# A minibinder interface with an arthropod DUF7869 domain-containing protein

The starting design was a 63-residue minibinder that lay along a strand of its target, a DUF7869 domain-containing protein from Arthropoda, and covered part of a neighboring helix. All structures and outcomes described here were computed, not measured.

Target sequence: MPSSGTCTISMGMQHVIFTPTLTHSSMFYILQLSNFNHCVHTGDTSTSFMGLRHEGMAGRGGNEVASCLLKVITSNLTPKRNLTVWCDNCAGQNKNRMVLMIMIYAVAKGILDCIEFKFLVSGHSYMPCDRDFGIIEKRKRVCKPMVPEEIAEMIGEARHVQPFNVVMMKEEKFYDIFAQCDTFLTTSL

Starting binder sequence: PPPRRIRVTAAAVTDEDDSVVVVEVRDVELAGEPVDVDFEAVLDPSAPDPVPYSLRVSPDDDD

Predicted complex (target, then binder):
Amino acid sequence: MPSSGTCTISMGMQHVIFTPTLTHSSMFYILQLSNFNHCVHTGDTSTSFMGLRHEGMAGRGGNEVASCLLKVITSNLTPKRNLTVWCDNCAGQNKNRMVLMIMIYAVAKGILDCIEFKFLVSGHSYMPCDRDFGIIEKRKRVCKPMVPEEIAEMIGEARHVQPFNVVMMKEEKFYDIFAQCDTFLTTSL
Amino acid sequence: PPPRRIRVTAAAVTDEDDSVVVVEVRDVELAGEPVDVDFEAVLDPSAPDPVPYSLRVSPDDDD
Repeated sequence: MPSSGTCTISMGMQHVIFTPTLTHSSMFYILQLSNFNHCVHTGDTSTSFMGLRHEGMAGRGGNEVASCLLKVITSNLTPKRNLTVWCDNCAGQNKNRMVLMIMIYAVAKGILDCIEFKFLVSGHSYMPCDRDFGIIEKRKRVCKPMVPEEIAEMIGEARHVQPFNVVMMKEEKFYDIFAQCDTFLTTSL
Repeated sequence: PPPRRIRVTAAAVTDEDDSVVVVEVRDVELAGEPVDVDFEAVLDPSAPDPVPYSLRVSPDDDD
């Protein structure tokens, strides 16, 4: 049950993971697939979502921060009525526009009483997501993933106590839900 | 349905003493009629000046 306090989450991106990791048994030397992992860490519950996607997926929009925030909002992943989000990845003005719309939707819909999005300024040295990424990097050294699905499996197995929630982020599904939010805000009735 | 107002507050950190200064407030009305929400208040792709330190969204004034 959500309480009246404030939940704090942080969002960050892991260093890009390339597939395959084998160096001499594959023709992939001339084609490397970039895999992007975005962490949403919830301090209150010690849980983390890992939103995974790769550059080969159709509809590459690059709106990973907005996608993760929308997932948090629509899945009721916050235990409190107030949400503070720390983010170190605020590139692109269009991304800020989508983030703002999602924030307005959450408050207008009554999901949250207040939401604050804080952008990291130089001088911030450590986020909870960095610890999670360290765990994943340790696992990566032994797993040697070849394809994106193996990255997802690797991340899901990296921590046995409170395993990471791994989600393959579908850009088309994000835009379907985002359009519903936009319609709600523009019609408001 | 009753009217709802949404307040968006953008704030930045000052250079001098690291205090937080409100740089923009925008009120968005969501009640009684279709609403064309304007989000451009915090978007400026050409701005060389400080990026807002935070964005806060709340229902009505926090006071």

Binder strand 3 paired with the target through backbone hydrogen bonds from Tyr53, Leu55 and Val57 to target Phe119, Phe117 and Ile115, respectively, and binder Arg56 formed a salt bridge with target Glu116. Binder Ile6, Val8, Leu30, Phe39, Leu55, Val57 and Pro59 met the nonpolar helix face formed by target Leu100, Met103, Ile104, Val107 and Ala108. Each candidate was made from, and compared with, the running best. Below, residues belong to the binder unless marked as the target's.

## The paired strand and nearby loops

Changing Val57 to Leu appeared, in the prediction, to impair binding to the target. From strand 3, valine had rested against target Met103, Ile104 and Val107; with leucine, the binder could not be placed reliably. Leucine is also nonpolar but longer, so shape may have been the difficulty.

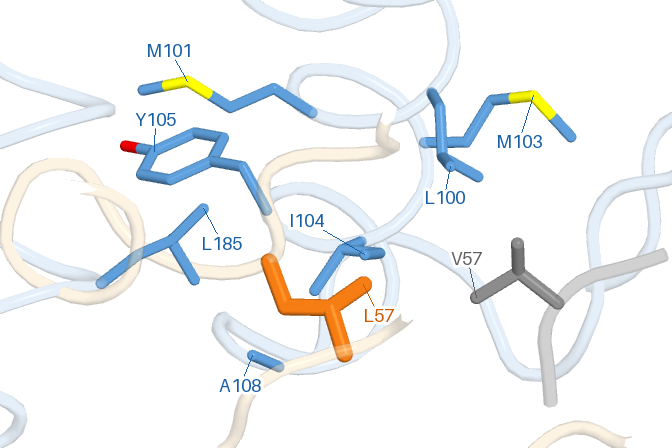
Val57 to Leu, with the old side chain in gray, the new one in orange and target residues, including Met103 and Ile104, in blue. Dashes in these pictures mark polar contacts in a single prediction; some don't hold up in repeat predictions, and the text doesn't count them.

Predicted binding after the change of Pro45 to Ile remained comparable. This loop proline had no stable partner, and isoleucine only grazed target Gln93. The binder shifted, and Ser54 lost its contact with target Glu116. The change was not kept.

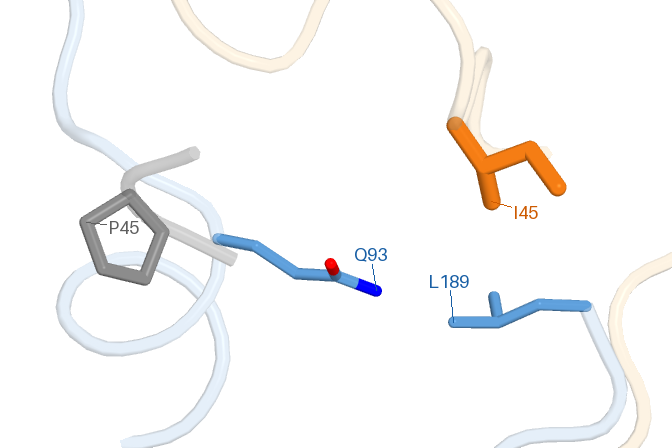
Pro45 to Ile, shown with target Gln93 and Leu189.

Modelled binding under the combined changes Glu40 to His, Leu55 to Val and Val57 to Glu was impaired. Loop residue Glu40 had made no lasting contact, whereas Leu55 and Val57 had both leaned on target Met103. No dependable complex emerged. A carboxylate facing the nonpolar helix was a plausible cause, although none of these changes was tested alone.

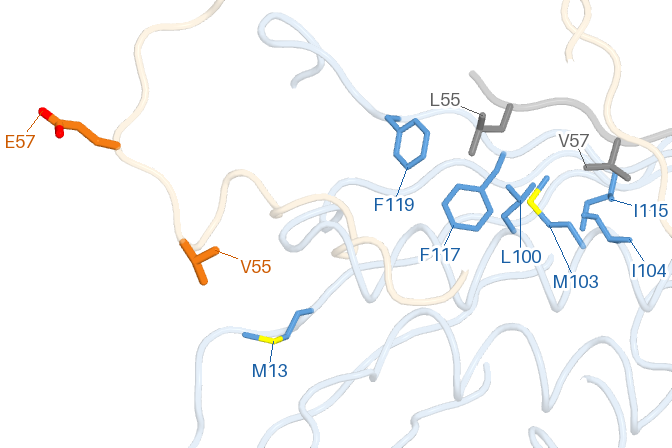
Val57 to Glu and Leu55 to Val, shown with target Met103, Ile104, Ile115 and Phe117.

In silico, changing Leu43 to Met was not expected to alter affinity. Leucine had made no consistent contact from its loop, while methionine reached target Asn96 and Phe119 and formed a backbone hydrogen bond to the former. The added contacts brought no clear advantage, and leucine stayed.

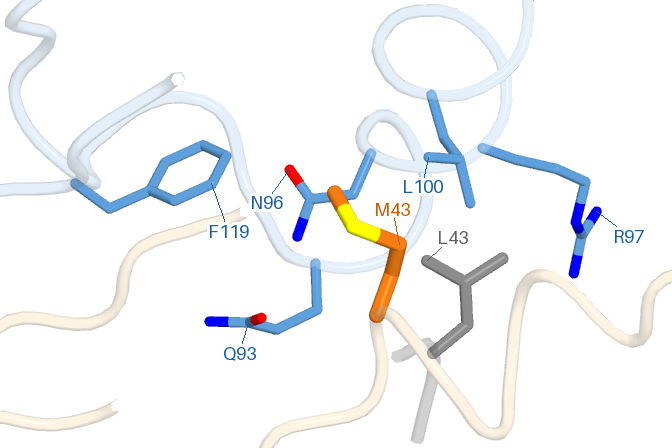
Leu43 to Met, shown with target Asn96, Arg97, Leu100 and Phe119.

The computed verdict on Leu30 to Asn was reduced binding. The loop leucine had covered target Ala108, and the candidate had no well-defined placement. An alanine side chain offers an amide no hydrogen-bonding partner, so a nonpolar contact was probably lost without compensation. The starting design remained the running best.

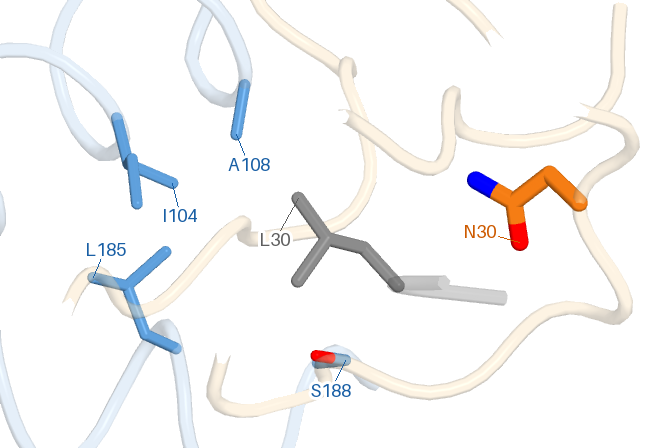
Leu30 to Asn, shown with target Ile104, Ala108 and Leu185.

## The long loop and the start of strand 3

Changing Pro45 to Ala appeared to improve predicted binding, and this candidate became the running best. Neither residue stayed in contact with the target. Elsewhere, Val42 settled against target Leu100, and binder Ile6 left target Val107. Removing the proline ring may have let the loop adjust, but no contact at position 45 explained the gain.

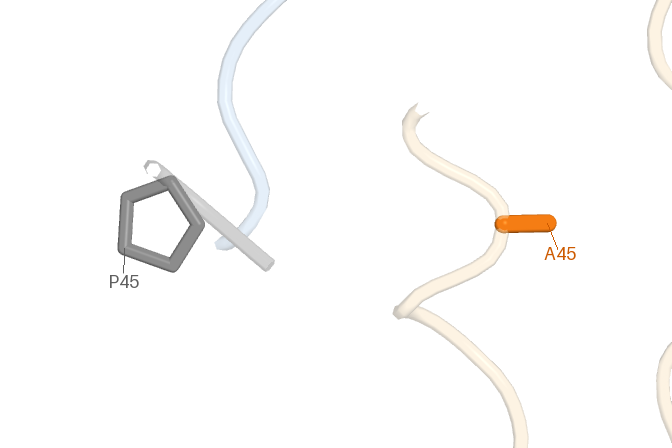
Pro45 to Ala, with no target residue near enough to be drawn.

Modelled binding after the change of Asp49 to Leu deteriorated. This loop position engaged the target in neither form, but the binder moved. Ile6 gained target Val107 and Ala108, and binder Leu30 gained target Tyr105, while Val35 lost target Leu185 and binder Phe39 lost target Leu100 and Met101. The effect was presumably indirect, through the loop's conformation.

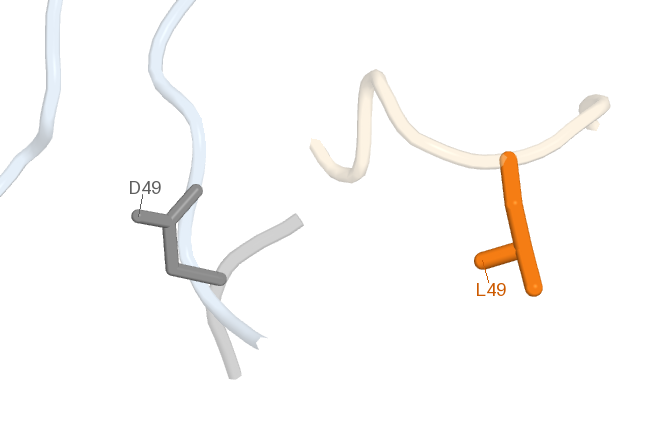
Asp49 to Leu, with no target residue within drawing distance.

Predicted binding under Pro52 to Ile was preserved. In strand 3, this position exchanged target Val121 for target Phe119 as the binder repositioned. Gains, including Val28 on target Ile104 and Val37 on target Val107, seemed to offset losses such as Val8 on target Ile104 and Leu30 on target Ala108. Proline was retained.

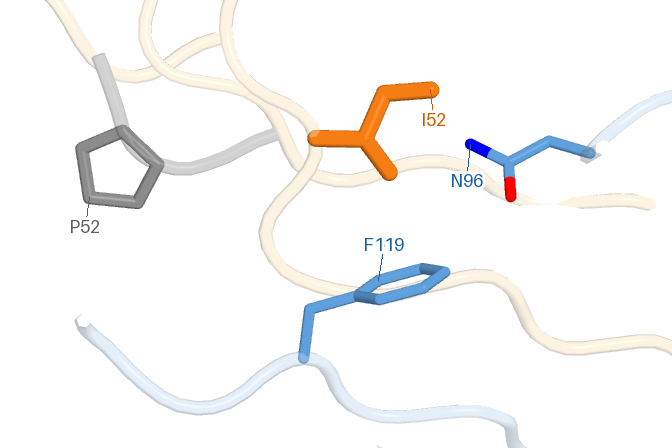
Pro52 to Ile, shown with target Asn96 and Phe119.

In silico, changing Leu43 to Tyr was expected to lower affinity. In the running best, leucine now lay against target Asn96, Arg97 and Leu100; tyrosine left the binding mode uncertain. Since flexible methionine had been tolerated earlier, the rigid, bulky ring may have fitted poorly.

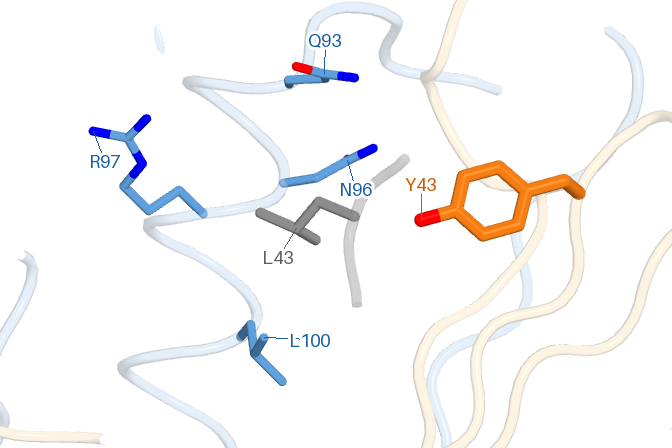
Leu43 to Tyr, shown with target Gln93, Asn96, Arg97 and Leu100.

The modelled verdict on Val37 to Met was reduced binding. The loop valine had sat against target Ile104, and no convincing arrangement was found with methionine. Both are nonpolar, which suggested that valine's short, branched shape mattered.

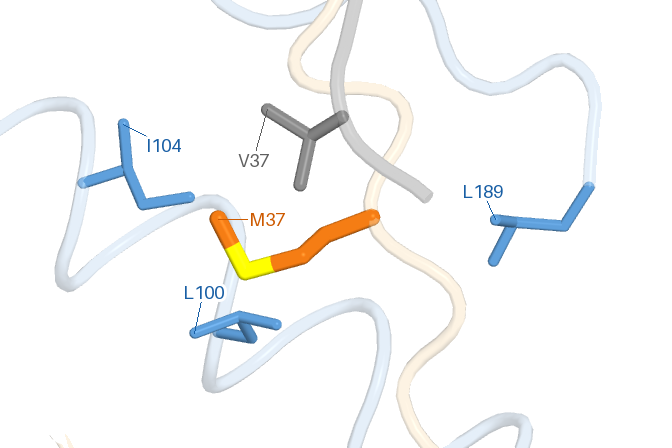
Val37 to Met, shown with target Leu100, Ile104 and Leu189.

## Strand 3, the helix face and the target's terminal loop

Changing Ser54 to Val together with Ser58 to Glu appeared to improve computed binding, and both changes were carried forward. In strand 3, Ser54 had touched target Lys118, and valine reached target Glu116 as well. Position 58 stayed against target Cys114, and binder Phe39 gained target Ile104. Valine's preference for strands may have steadied the pairing, but the two contributions could not be separated.

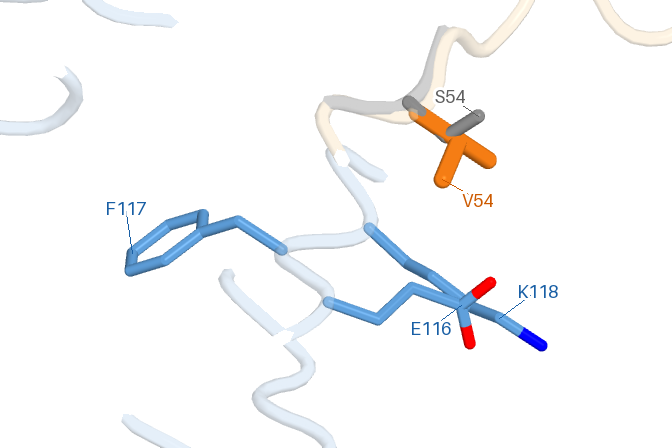
Ser54 to Val, shown with target Glu116, Phe117 and Lys118.

Predicted binding after the changes Glu40 to Met and Val57 to Ile deteriorated sharply. Glu40 had only brushed target Arg97, whereas Val57 had nestled among target Met103, Ile104 and Val107. The candidate could not be positioned with confidence. Crowding by isoleucine's extra carbon would agree with the leucine result, though a role for Met40 was not excluded.

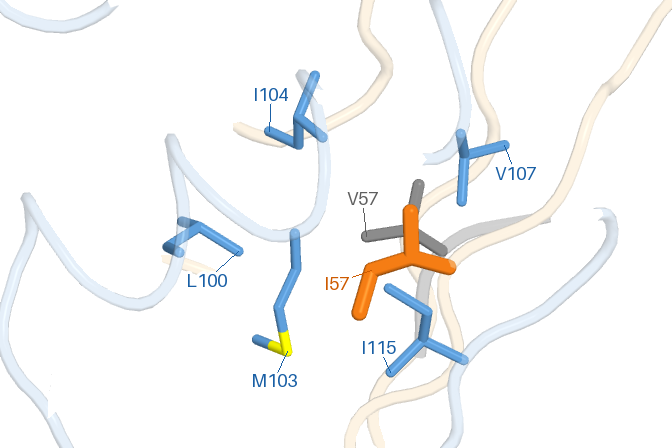
Val57 to Ile, shown with target Met103, Ile104, Val107 and Ile115.

Modelled binding under Glu29 to Asp, Asp36 to Asn and Pro50 to Val was improved, giving a new running best. In strand 2, Asp29 lightly touched target Phe184, whereas glutamate had lacked a regular partner. Loop position 36 traded hydrogen bonds with target Ser188 for a backbone hydrogen bond to target Thr186, and position 50, in strand 3, lost a marginal contact with target Val121. Val28 gained target Phe184 and Leu185, and binder Val8 gained target Leu100, while Pro34, Val35 and Phe39 gave up some packing. The binder may have fitted the target's terminal loop better, but no single change could be credited.

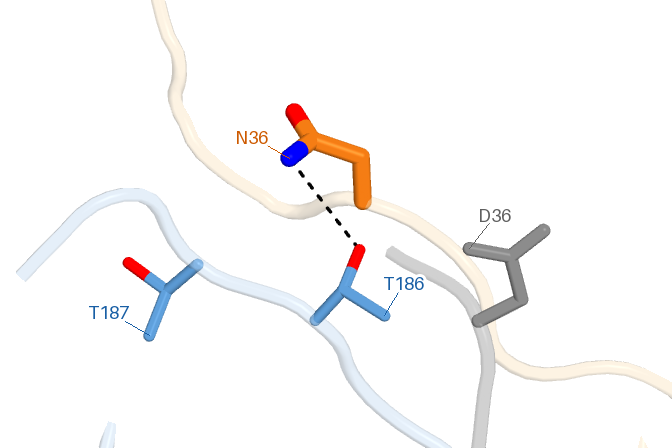
Asp36 to Asn, shown with target Thr186 and Thr187.

In silico, changing Val28 to Met and Tyr53 to Trp was expected to lower affinity greatly. Trp53 kept the backbone pairing with target Phe119 and added packing against it. Position 28 in strand 2, however, left target Phe184 and Leu185 for target Tyr105. The binder shifted, with Leu30 losing target Ala108 and Phe184, and binder Pro34 losing target Leu185. New helix contacts from Ile6 and Val25 apparently did not repay the losses at the terminal loop, though neither change was tested alone.

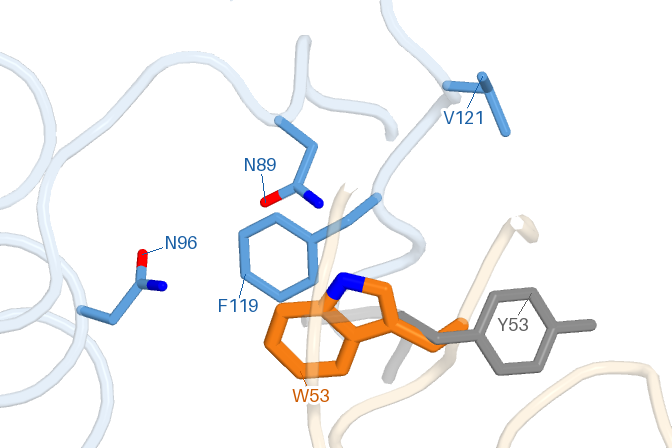
Tyr53 to Trp, shown with target Asn89, Asn96, Phe119 and Val121.

The computed verdict on Pro2 to Lys, Val8 to Gln and Asn36 to His was greatly reduced binding. Pro2, in the opening loop, had met target Lys109; Val8, in strand 1, had covered target Leu100 and Ile104; and Asn36 had hydrogen-bonded to target Thr186. No reliable complex remained. Repulsion between lysines, a polar amide on the nonpolar helix or a disturbed loop could each have contributed.

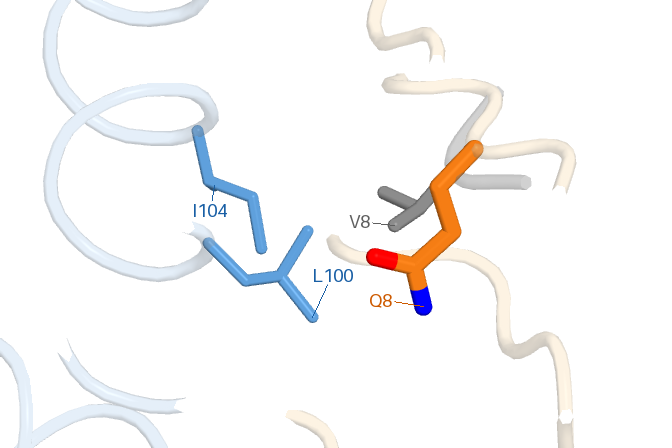
Val8 to Gln, shown with target Leu100 and Ile104.

## The approach to strand 3 and the strand pairing

Changing Ala45 to Pro appeared to improve predicted binding, and the change was kept. Alanine had lacked a stable partner, whereas proline rested on target Gln93. Pro52 gained target Cys90, although Asn36 lost its backbone hydrogen bond to target Thr186. This reversed an earlier favorable change, suggesting that the intervening changes had altered what suited the loop.

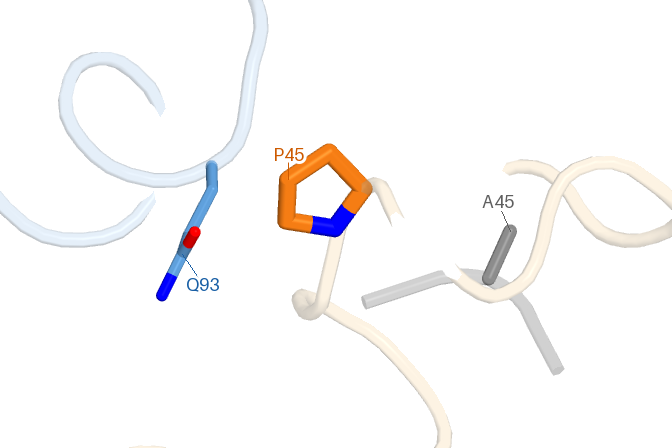
Ala45 to Pro, shown with target Gln93.

Modelled binding after the change of Pro52 to Tyr deteriorated. Proline had fitted against target Cys90 and Phe119; tyrosine reached target Trp86, Lys118 and Leu120 instead. Despite gains such as Ile6 on target Ile104, binder Asp18 lost target Val121 and binder Val37 lost target Ile104. As isoleucine had been tolerated earlier, the large aromatic ring may have been the problem.

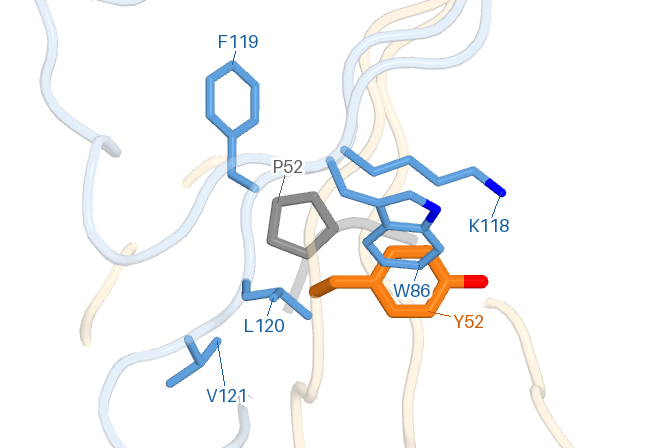
Pro52 to Tyr, shown with target Trp86, Lys118, Phe119 and Leu120.

Predicted binding under Asp38 to Gln, Val54 to Phe and Val57 to Phe was severely impaired. Loop residue Asp38 had hydrogen-bonded to target Thr187 and Ser188; Val54 had touched target Glu116; and Val57 had occupied its usual site on the target helix. The candidate found no trustworthy placement. A ring at position 57 probably overfilled that site, although the other changes may have contributed.

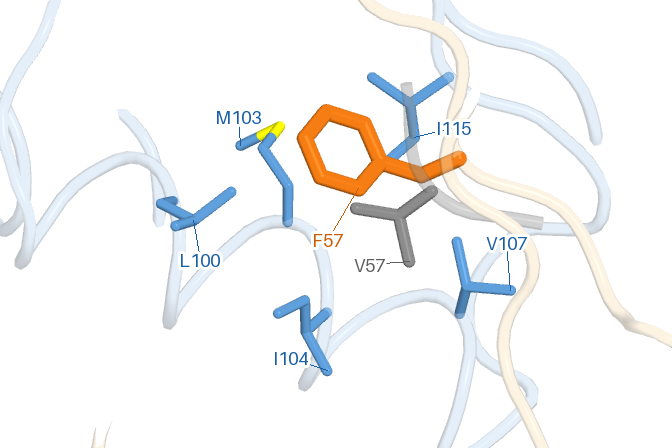
Val57 to Phe, shown with target Met103, Ile104, Val107 and Ile115.

## The interface as a whole

The overall best was the candidate that restored Pro45. It differed from the start by Glu29 to Asp, Asp36 to Asn, Pro50 to Val, Ser54 to Val and Ser58 to Glu. It was predicted to bind far better than the starting design, with a confidently modelled interface.

Final binder sequence: PPPRRIRVTAAAVTDEDDSVVVVEVRDVDLAGEPVNVDFEAVLDPSAPDVVPYVLRVEPDDDD

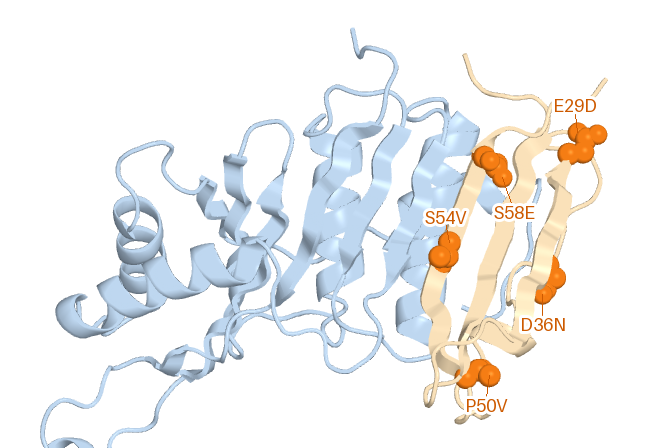
The final complex, with the target in pale blue, the binder in pale orange and side chains that differ from the start as orange spheres.

The predictions favored a binder that paired Tyr53, Leu55 and Val57 with the target strand, set Arg56 against target Glu116, and covered the target helix with nonpolar side chains at positions 8, 30, 37, 39, 55 and 57. They also favored engaging the target segment from Phe184 through Ser188, with nonpolar packing by Val28, Leu30 and Pro34, backbone pairing by Val35 and Val37, and hydrogen bonds from the short polar residues Asn36 and Asp38. The preference at position 45 seemed to depend on the surrounding sequence.

The predictions disfavored polar asparagine at position 30, longer methionine at 37, bulky tyrosine at 43 or 52, and leucine in place of Asp49. Most consistently, they favored a small, branched valine at position 57, since every candidate that replaced it fared worse.